# Designing a nanobody against 3-hydroxyacyl-ACP dehydratase

The target is 3-hydroxyacyl-ACP dehydratase from a Bacteroidota bacterium.

Target sequence: MKRISNPKINNEKMLIKGFYKIQKIRSHDSRISASIRLNPDHEVYKGHFPGQPVVPGVIQLQIVKEILEESLGQELHMGKVSSAKYLKIITPEKSGKLQITIDYQKTDEDAYKVNAIIGSGETIFTKVKMILK

Starting nanobody sequence: QVQLQESGGGLVQPGGSLRLSCAASGSDFRPLIMGWYRQVPGKERELVATIDIFGRTVFADSARGRFTISRGNAKNTVYLQMNNLKPEDTAVYYCWSFLLDPRLKPTWGQGTQVTVSS

Predicted starting complex, target first:
């Protein structure tokens, strides 16, 4: 497994600034393994949801995109979401550290087919299949 | 900065229907999430429903089956169709949005009153 030593992780360029930090990111072949820490004090939780912070499903998709962008050094845009299975709720207080596994394949049209799993230990929170261009 | 304009509130009899609308303006970015929340005096603001940019929805248990949420195609607009209204649905309904923007700041509307009374 090839570690991306001293990756240029720039949280100021992330579309969800201040929502999470990448703690570790490794890439081997077409698989990325990343660990992240959520910011439980992010203002989004004042509205999602008042009194019950929950990581929005669409933000989980955005995080997967941003991790792939960091690993590839390439700006990508969300395309079709083929499947998003939100199996368990992610709360920033209880699930503040997450492991994200991304398997991707570049297509003939300069797009990526992406399969991602968001989990913590043996718990799987979310499974995603999407296209990033 | 995004501005949210709610409309469609009012007085309705129990069993009636209302359609709330909320238009987001002031940004070229599409809202990543739009939603409706409500607040009864003396209580915290609570979820009614959200819809994300891909059309996926989340409903509070109290709203499921009676309310539907949708987004307008050409506009950054969200609608809440409320059917079979009950006195317990009386509240100020707030629009909320979260944009896909590097400087993301969630935005609340000013609220629209819904009153369900005989």
């Amino acid at each position: 497994m090839k570690r991306i030593s001293n990756p240029k992780i720039n949280n100021e360029k992330m579309l969800i600034k201040g929502f999470y930090k990448i703690q570790k990111i490794r890439s081997h072949d077409s698989r990325i393994s990343a660990s992240i820490r959520l910011n439980p004090d992010h203002e989004v939780y004042k509205g999602h949801f008042p009194g019950q912070p929950v990581v929005p499903g669409v933000i989980q998709l955005q995080i997967v995109k941003e991790i792939l962008e960091e690993s590839l050094g390439q700006e990508l845009h969300m395309g079709k979401v083929s499947s998003a299975k939100y199996l368990k709720i992610i709360t920033p207080e209880k699930s503040g550290k997450l492991q994200i596994t991304i398997d991707y394949q570049k297509t003939d049209e300069d797009a990526y087919k992406v399969n991602a799993i968001i989990g913590s230990g043996e718990t799987i929170f979310t499974k995603v299949k999407m296209i990033l261009k | 900065q995004v501005q949210l304009q709610e409309s469609g509130g009012g007085l309705v009899q129990p069993g009636g229907s209302l359609r709330l609308s909320c238009a987001a303006s002031g940004s070229d970015f599409r809202p990543l999430i739009m939603g409706w929340y409500r607040q009864v005096p003396g209580k915290e603001r609570e979820l009614v429903a959200t819809i994300d940019i891909f059309g996926r929805t989340v409903f509070a248990d109290s709203a499921r089956g009676r309310f539907t949420i949708s987004r307008g195609n050409a506009k950054n607009t969200v609608y809440l169709q409320m059917n079979n209204l009950k006195p317990e649905d009386t509240a100020v309904y707030y629009c909320w949005s979260f944009l896909l923007d590097p400087r993301l700041k969630p935005t609340w509307g000013q609220g629209t009153q819904v009153t369900v009374s005989s």

Every structure and outcome here comes from computational prediction, and none has been measured.

## 1. D52W, F54Y, P102T

In the starting binder, our reference, D52 touches target V58, F54 nestles among target V58, L61, M78 and V81, and P102 meets target L15. What happens when the first two grow and the proline becomes threonine?

Predicted binding is much weaker. The variant has no reliable placement, perhaps because the larger CDR2 side chains crowd target V58.

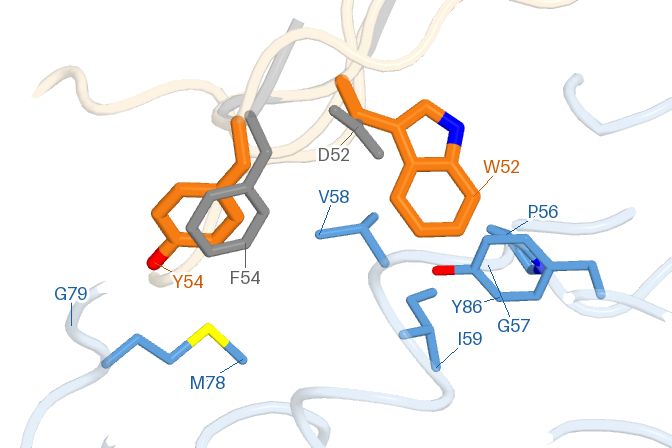
Swaps F54Y and D52W overlaid on the reference pose, with old side chains gray, new ones orange and target residues, including V58, M78 and Y86, blue. Only one of the repeated predictions is pictured each time, with dashes for its possible hydrogen bonds; the description keeps to bonds found in a majority of the models.

## 2. L32G, V58T, P102I

Binder L32 rests on target V58, the binder's own V58 grazes target F49, and P102 contacts target L15. How do glycine, threonine and isoleucine fare in their places?

Predicted affinity is far lower, and no dependable binding arrangement emerges. Removing the CDR1 leucine side chain may cost useful nonpolar contact, though the swaps cannot be separated.

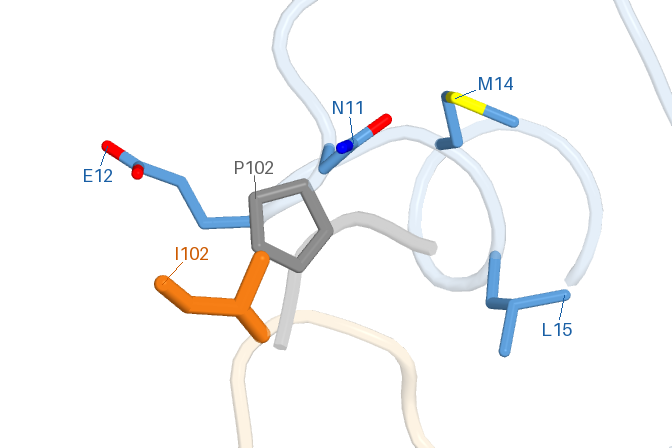
P102I beside target N11, E12, M14 and L15.

## 3. I53K, F98I, P102R

Binder I53 brushes target V58. In CDR3, F98 lies against target H42, V44 and I59, and P102 against target L15. What do two positive charges and a smaller hydrophobic residue do?

They are predicted to boost binding, and this variant becomes the reference. K53 leans on target V58, I98 keeps only target V44, and R102 has no stable partner. Nearby, binder L104 gains target F19 and H42, and the backbone of binder R103 hydrogen-bonds to that histidine. Some contacts with target V44 and G47 disappear, but removing the aromatic ring may let CDR3 settle more favorably.

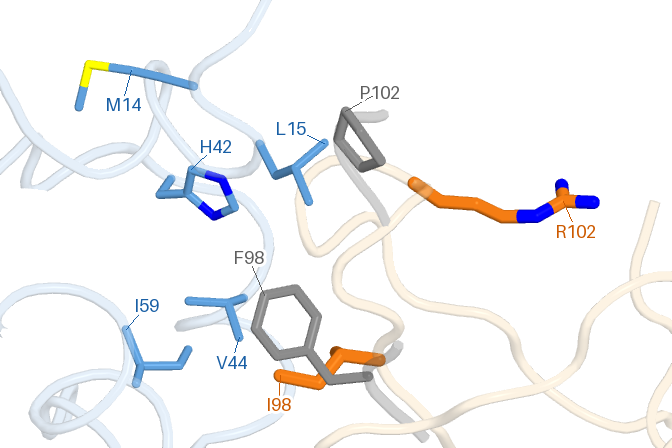
F98I and P102R with target L15, H42, V44 and I59.

## 4. L32W, T50W, F54V, L104H

Binder L32 contacts target V58, T50 skims target F49, and F54 occupies the patch around target M78. Binder L104 sits among target I16, F19, H42 and I59. What follows from redistributing bulk across these sites?

The swaps are predicted to destabilize the complex greatly, leaving its geometry uncertain. The tryptophans may be too large, while valine and histidine may fit the two mostly nonpolar patches poorly.

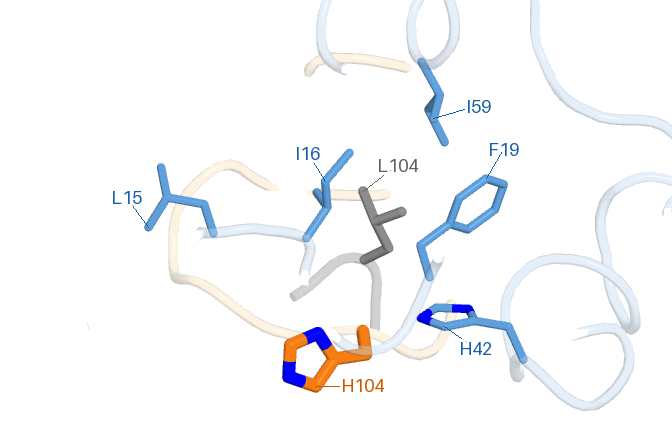
L104H overlaid on the reference pose, near target I16, F19, H42 and I59.

## 5. D52Q, F54Q, L100Q, L104D

Binder D52 and F54 share target V58, L100 touches target L15 and Q62, and L104 occupies the patch around target F19. How does an all-polar set perform here?

Predicted binding is reduced, and the nanobody docks differently. Q52 meets target I89, Q54 has no lasting contact, and Q100 grazes target Y86 and L87. D104 touches target P56 and hydrogen-bonds to the backbone of target G57 and V58. Losing three hydrophobic side chains probably removes support for the earlier orientation.

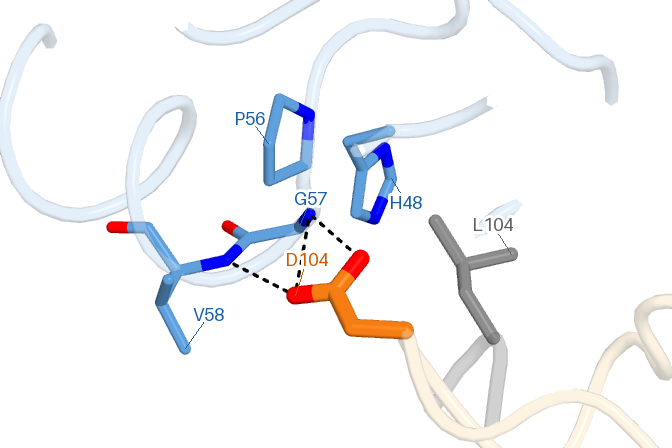
L104D with target H48, P56, G57 and V58, the reference binder overlaid on the variant's pose.

## 6. L32D, R56F, L104A

Binder L32 covers target V58, R56 lies along target Y86, and L104 reaches target I16, F19, H42 and I59. What comes of an acid, an aromatic ring and a methyl group at these positions?

Predicted affinity is much lower, and the binder shifts. F56 retains target Y86, but D32 hardly reaches target V58 and A104 touches only target V44. Binder R103 loses its hydrogen bond. Alanine seems too short for its site, and aspartate ill suited to a nonpolar neighbor.

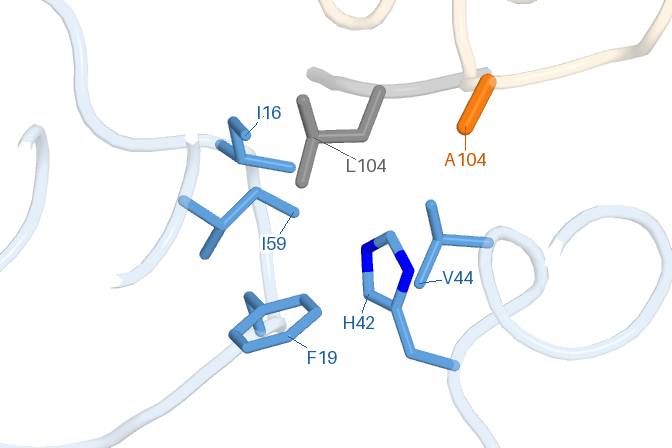
L104A among target I16, F19, H42, V44 and I59.

## 7. R56Y, L104H, P106R

Binder R56 contacts target Y86, L104 the patch around target F19, and P106 target E43. How does the complex respond to tyrosine, histidine and arginine?

Predicted binding is sharply reduced, with no trustworthy pose to inspect. Arginine near glutamate could in principle form a salt bridge, but a polar ring replacing binder L104 may outweigh any such benefit.

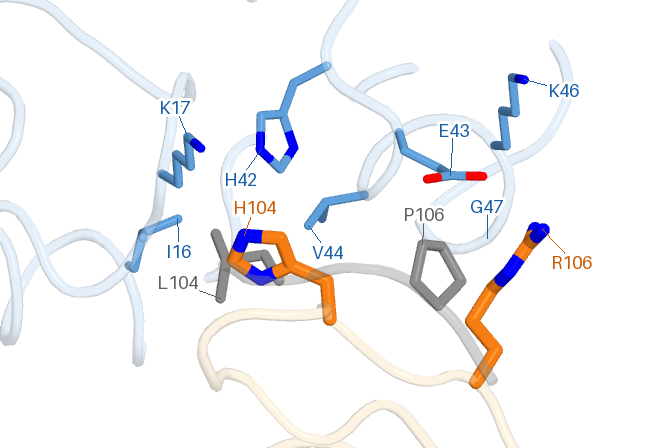
L104H and P106R near target I16, H42, E43 and V44.

## 8. I33V, T50R, F54Y, R56I

Binder I33 touches target P56 and V58, T50 brushes target F49, F54 sits by target L61 and M78, and R56 meets target Y86. What if CDR1 is trimmed while CDR2 gains a hydroxyl and its positive charge moves?

The combination is predicted to diminish binding severely. Its placement is unresolved, so one can only infer that tyrosine's hydroxyl or the relocated charge is awkward against nonpolar surface.

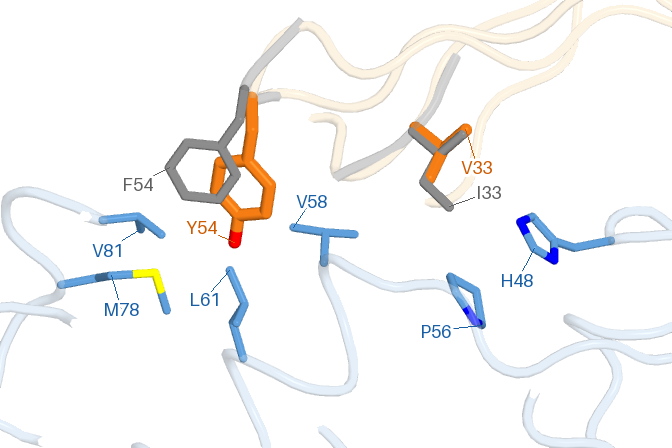
F54Y and I33V overlaid on the reference pose, with target P56, V58, L61, M78 and V81.

## 9. F54M, L100I, R103N

Binder F54 spans target V58, L61, M78 and V81, L100 contacts target L15 and Q62, and the R103 backbone bonds to target H42. What is the effect of two swaps that stay hydrophobic, plus an asparagine?

Predicted binding is far weaker. M54 keeps only target V81, I100 only target Q62, and N103 merely skims target M14 and H42. Shape appears to matter as well as hydrophobicity, since flexible methionine lacks the broad face of a ring.

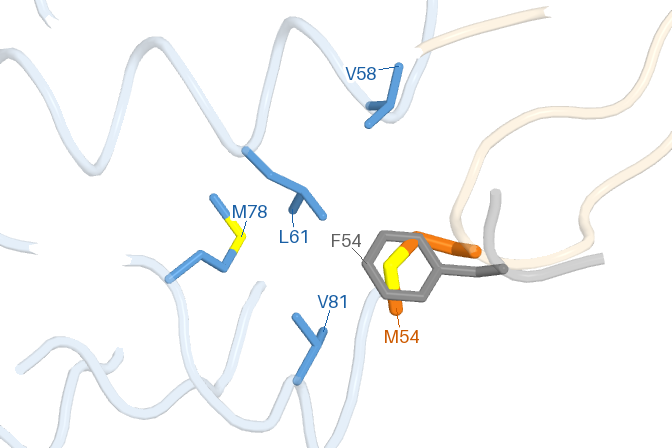
F54M with target V58, L61, M78 and V81.

## 10. L32P, L104V, K105Y

Binder L32 meets target V58, L104 contacts target I16, F19, H42 and I59, and K105 grazes target E43. Where do proline, valine and tyrosine take the design?

Predicted affinity is markedly lower. P32 still touches target V58, while Y105 finds no regular partner. V104 gains target V44 but loses target F19 and I59, and binder R103 loses its hydrogen bond. Valine may lack the reach needed to seat the loop.

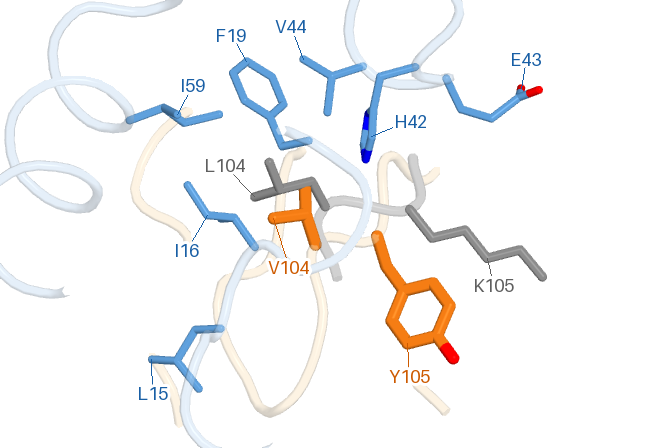
L104V and K105Y near target I16, F19, H42, E43 and V44.

## 11. R30T, L32M, R103S, P106N

Binder R30 has no persistent contact, L32 touches target V58, the R103 backbone bonds to target H42, and P106 rests on target E43. What do methionine and three small polar residues bring?

Predicted binding is improved, making this the reference. M32 reaches both target V58 and I59, and N106 touches target V44 while hydrogen-bonding to the backbone of target E43. T30 stays unengaged, and S103 brushes target K17. Methionine's length and asparagine's amide plausibly outweigh the losses, which include binder L100's contact with target L15 and L104's with target H42.

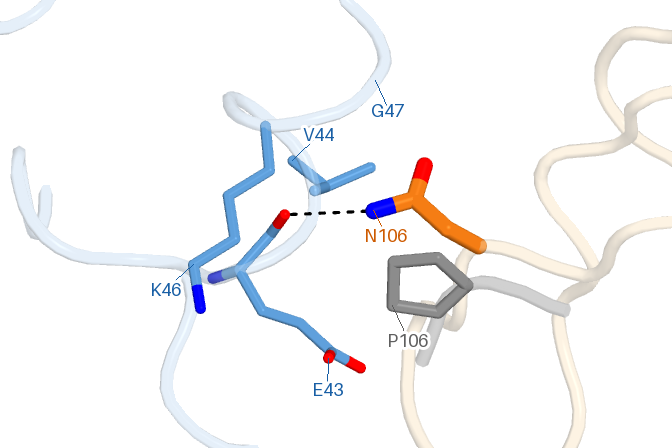
P106N beside target E43, V44, K46 and G47.

## 12. D28S, L99T, K105F

Binder D28 and L99 make no sustained contact, and K105 only brushes target E43. Do swaps at such positions matter?

They are predicted to stabilize the complex, and the variant becomes the reference. None of the new residues holds a target contact, so their own contacts do not explain the gain. Binder S103, however, now hydrogen-bonds to target H42 and the backbone of target K17, suggesting an indirect effect on CDR3 shape.

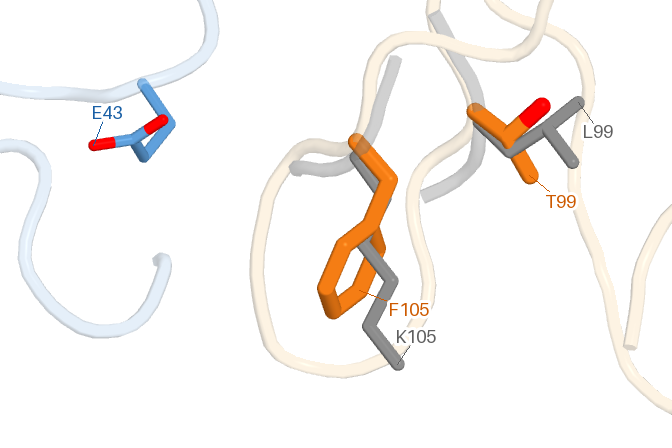
K105F and L99T with target E43.

## 13. I33L, R56K, R102S, L104F

Binder I33 touches target P56 and V58, and R56 touches target Y86. In this reference, R102 shares a backbone hydrogen bond with target K17, and L104 contacts target I16, F19, V44 and I59. How do these mostly conservative swaps fare?

Predicted binding is greatly reduced. L33 trades target V58 for H48, while K56 and S102 keep their partners. F104 makes no lasting contact, and binder S103 lets go of target K17. The ring may be too bulky for leucine's niche.

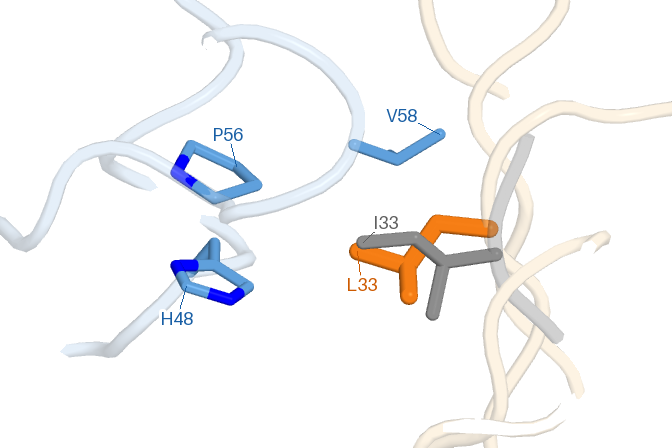
I33L beside target H48, P56 and V58.

## 14. M32L, I98L, R102G

Binder M32 covers target V58 and I59, I98 touches target V44 and H48, and R102 bonds to target K17 through its backbone. What changes with two leucines and a glycine?

Predicted affinity is lower. L32 loses target I59, L98 exchanges target H48 for I59, and G102 only grazes target E12 and K17. Binder S103 loses both hydrogen bonds, and N106 loses one to target V44. Glycine's flexibility may loosen the loop.

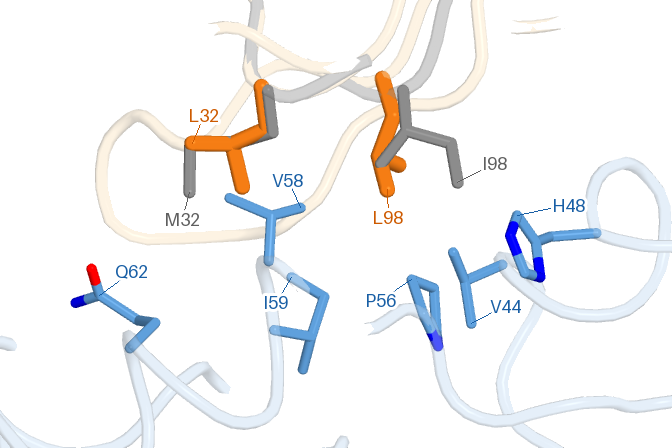
I98L and M32L with target V44, H48, V58 and I59.

## 15. F54W, R102T, S103N, L104D

Binder F54 and L104 occupy the two hydrophobic patches, R102 bonds to target K17, and S103 bonds to target K17 and H42. What results from a larger ring and a rewritten CDR3 segment?

These swaps are predicted to diminish binding substantially. W54 keeps target M78 and V81 but loses target V58 and L61, and all three new CDR3 residues disengage. Tryptophan may fit poorly, and burying aspartate in leucine's place is probably costly.

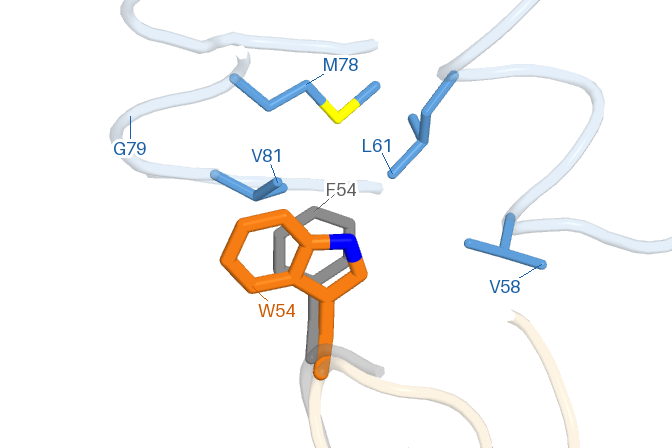
F54W among target V58, L61, M78 and V81.

## 16. K53N, L100P, L104V

Binder K53 leans on target V58, L100 on target I16 and Q62, and L104 on target I16, F19, V44 and I59. What if all three become more compact?

Predicted binding is much weaker. N53 scarcely reaches target V58, P100 just brushes target L15, and V104 retains only target I16 and V44. Both hydrogen bonds to target K17 disappear. Shorter side chains likely leave gaps, and proline may distort CDR3.

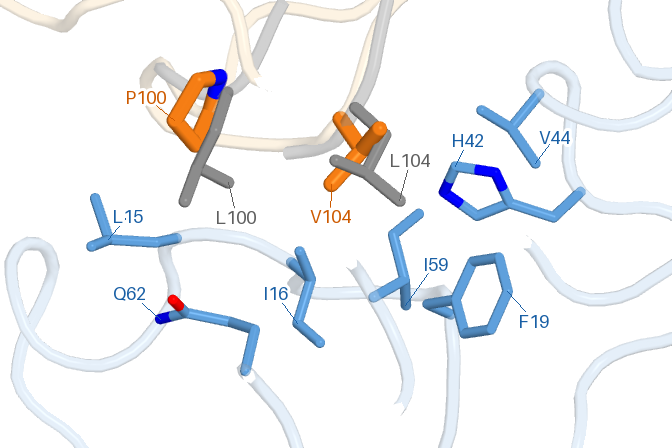
L104V and L100P near target L15, I16, F19, I59 and Q62.

## 17. I33P, F54G, L100S

Binder I33 contacts target P56 and V58, F54 the patch around target M78, and L100 target I16 and Q62. How does one swap in each CDR play out?

The set is predicted to destabilize the complex severely, and no convincing pose remains. Stripping nonpolar surface from all three loops is a likely cause.

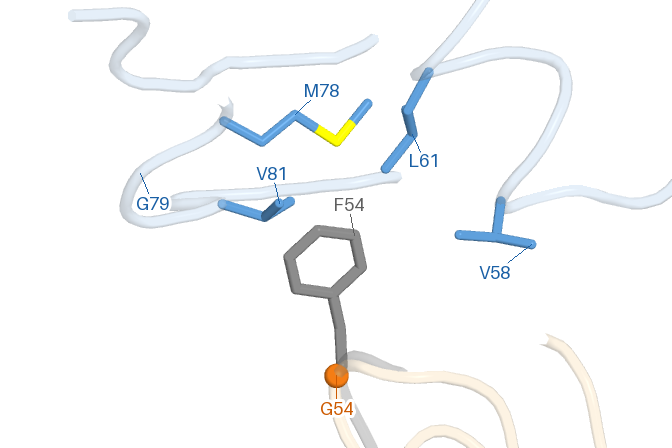
F54G overlaid on the reference pose, with target V58, L61, M78 and V81.

## What the predictions favor

Variant 12 is the best design, with far stronger predicted binding than the start. It carries the swaps of variants 3, 11 and 12: D28S, R30T, L32M, I53K, F98I, L99T, P102R, R103S, K105F and P106N.

Final sequence: QVQLQESGGGLVQPGGSLRLSCAASGSSFTPMIMGWYRQVPGKERELVATIDKFGRTVFADSARGRFTISRGNAKNTVYLQMNNLKPEDTAVYYCWSITLDRSLFNTWGQGTQVTVSS

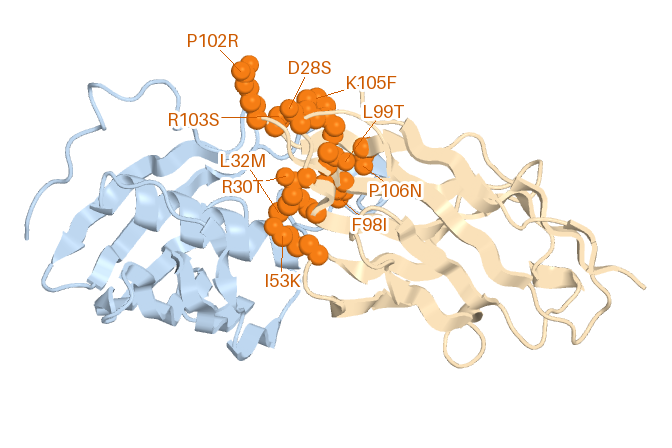
The whole final complex, with the target pale blue, the binder pale orange and side chains that differ from the start as orange spheres.

Because swaps always come in groups, preferences at single positions are inferences. The predictions favor two hydrophobic anchors on the binder: phenylalanine at 54 against target V58, L61, M78 and V81, and leucine at 104 against target I16, F19, V44 and I59. Every variant replacing either has weaker predicted binding, whether the substitute is larger, smaller or more polar.

Around these anchors, the favored design surrounds target V58 with binder M32, I33, D52 and K53, and keeps aliphatic side chains at binder 98 and 100. Binder R56 rests on target Y86, while in the framework Y37 bonds to the backbone of target G47 and L47 meets target F49. Small polar residues suit binder 103 and 106, where serine bonds to target K17 and H42 and asparagine to the backbone of target E43 and V44.

The predictions disfavor combinations that put glycine, aspartate, proline or tryptophan at binder 32, replace L100, or disturb CDR3's hydrogen bonds. Above all, they favor keeping both anchors and refining the loops around them.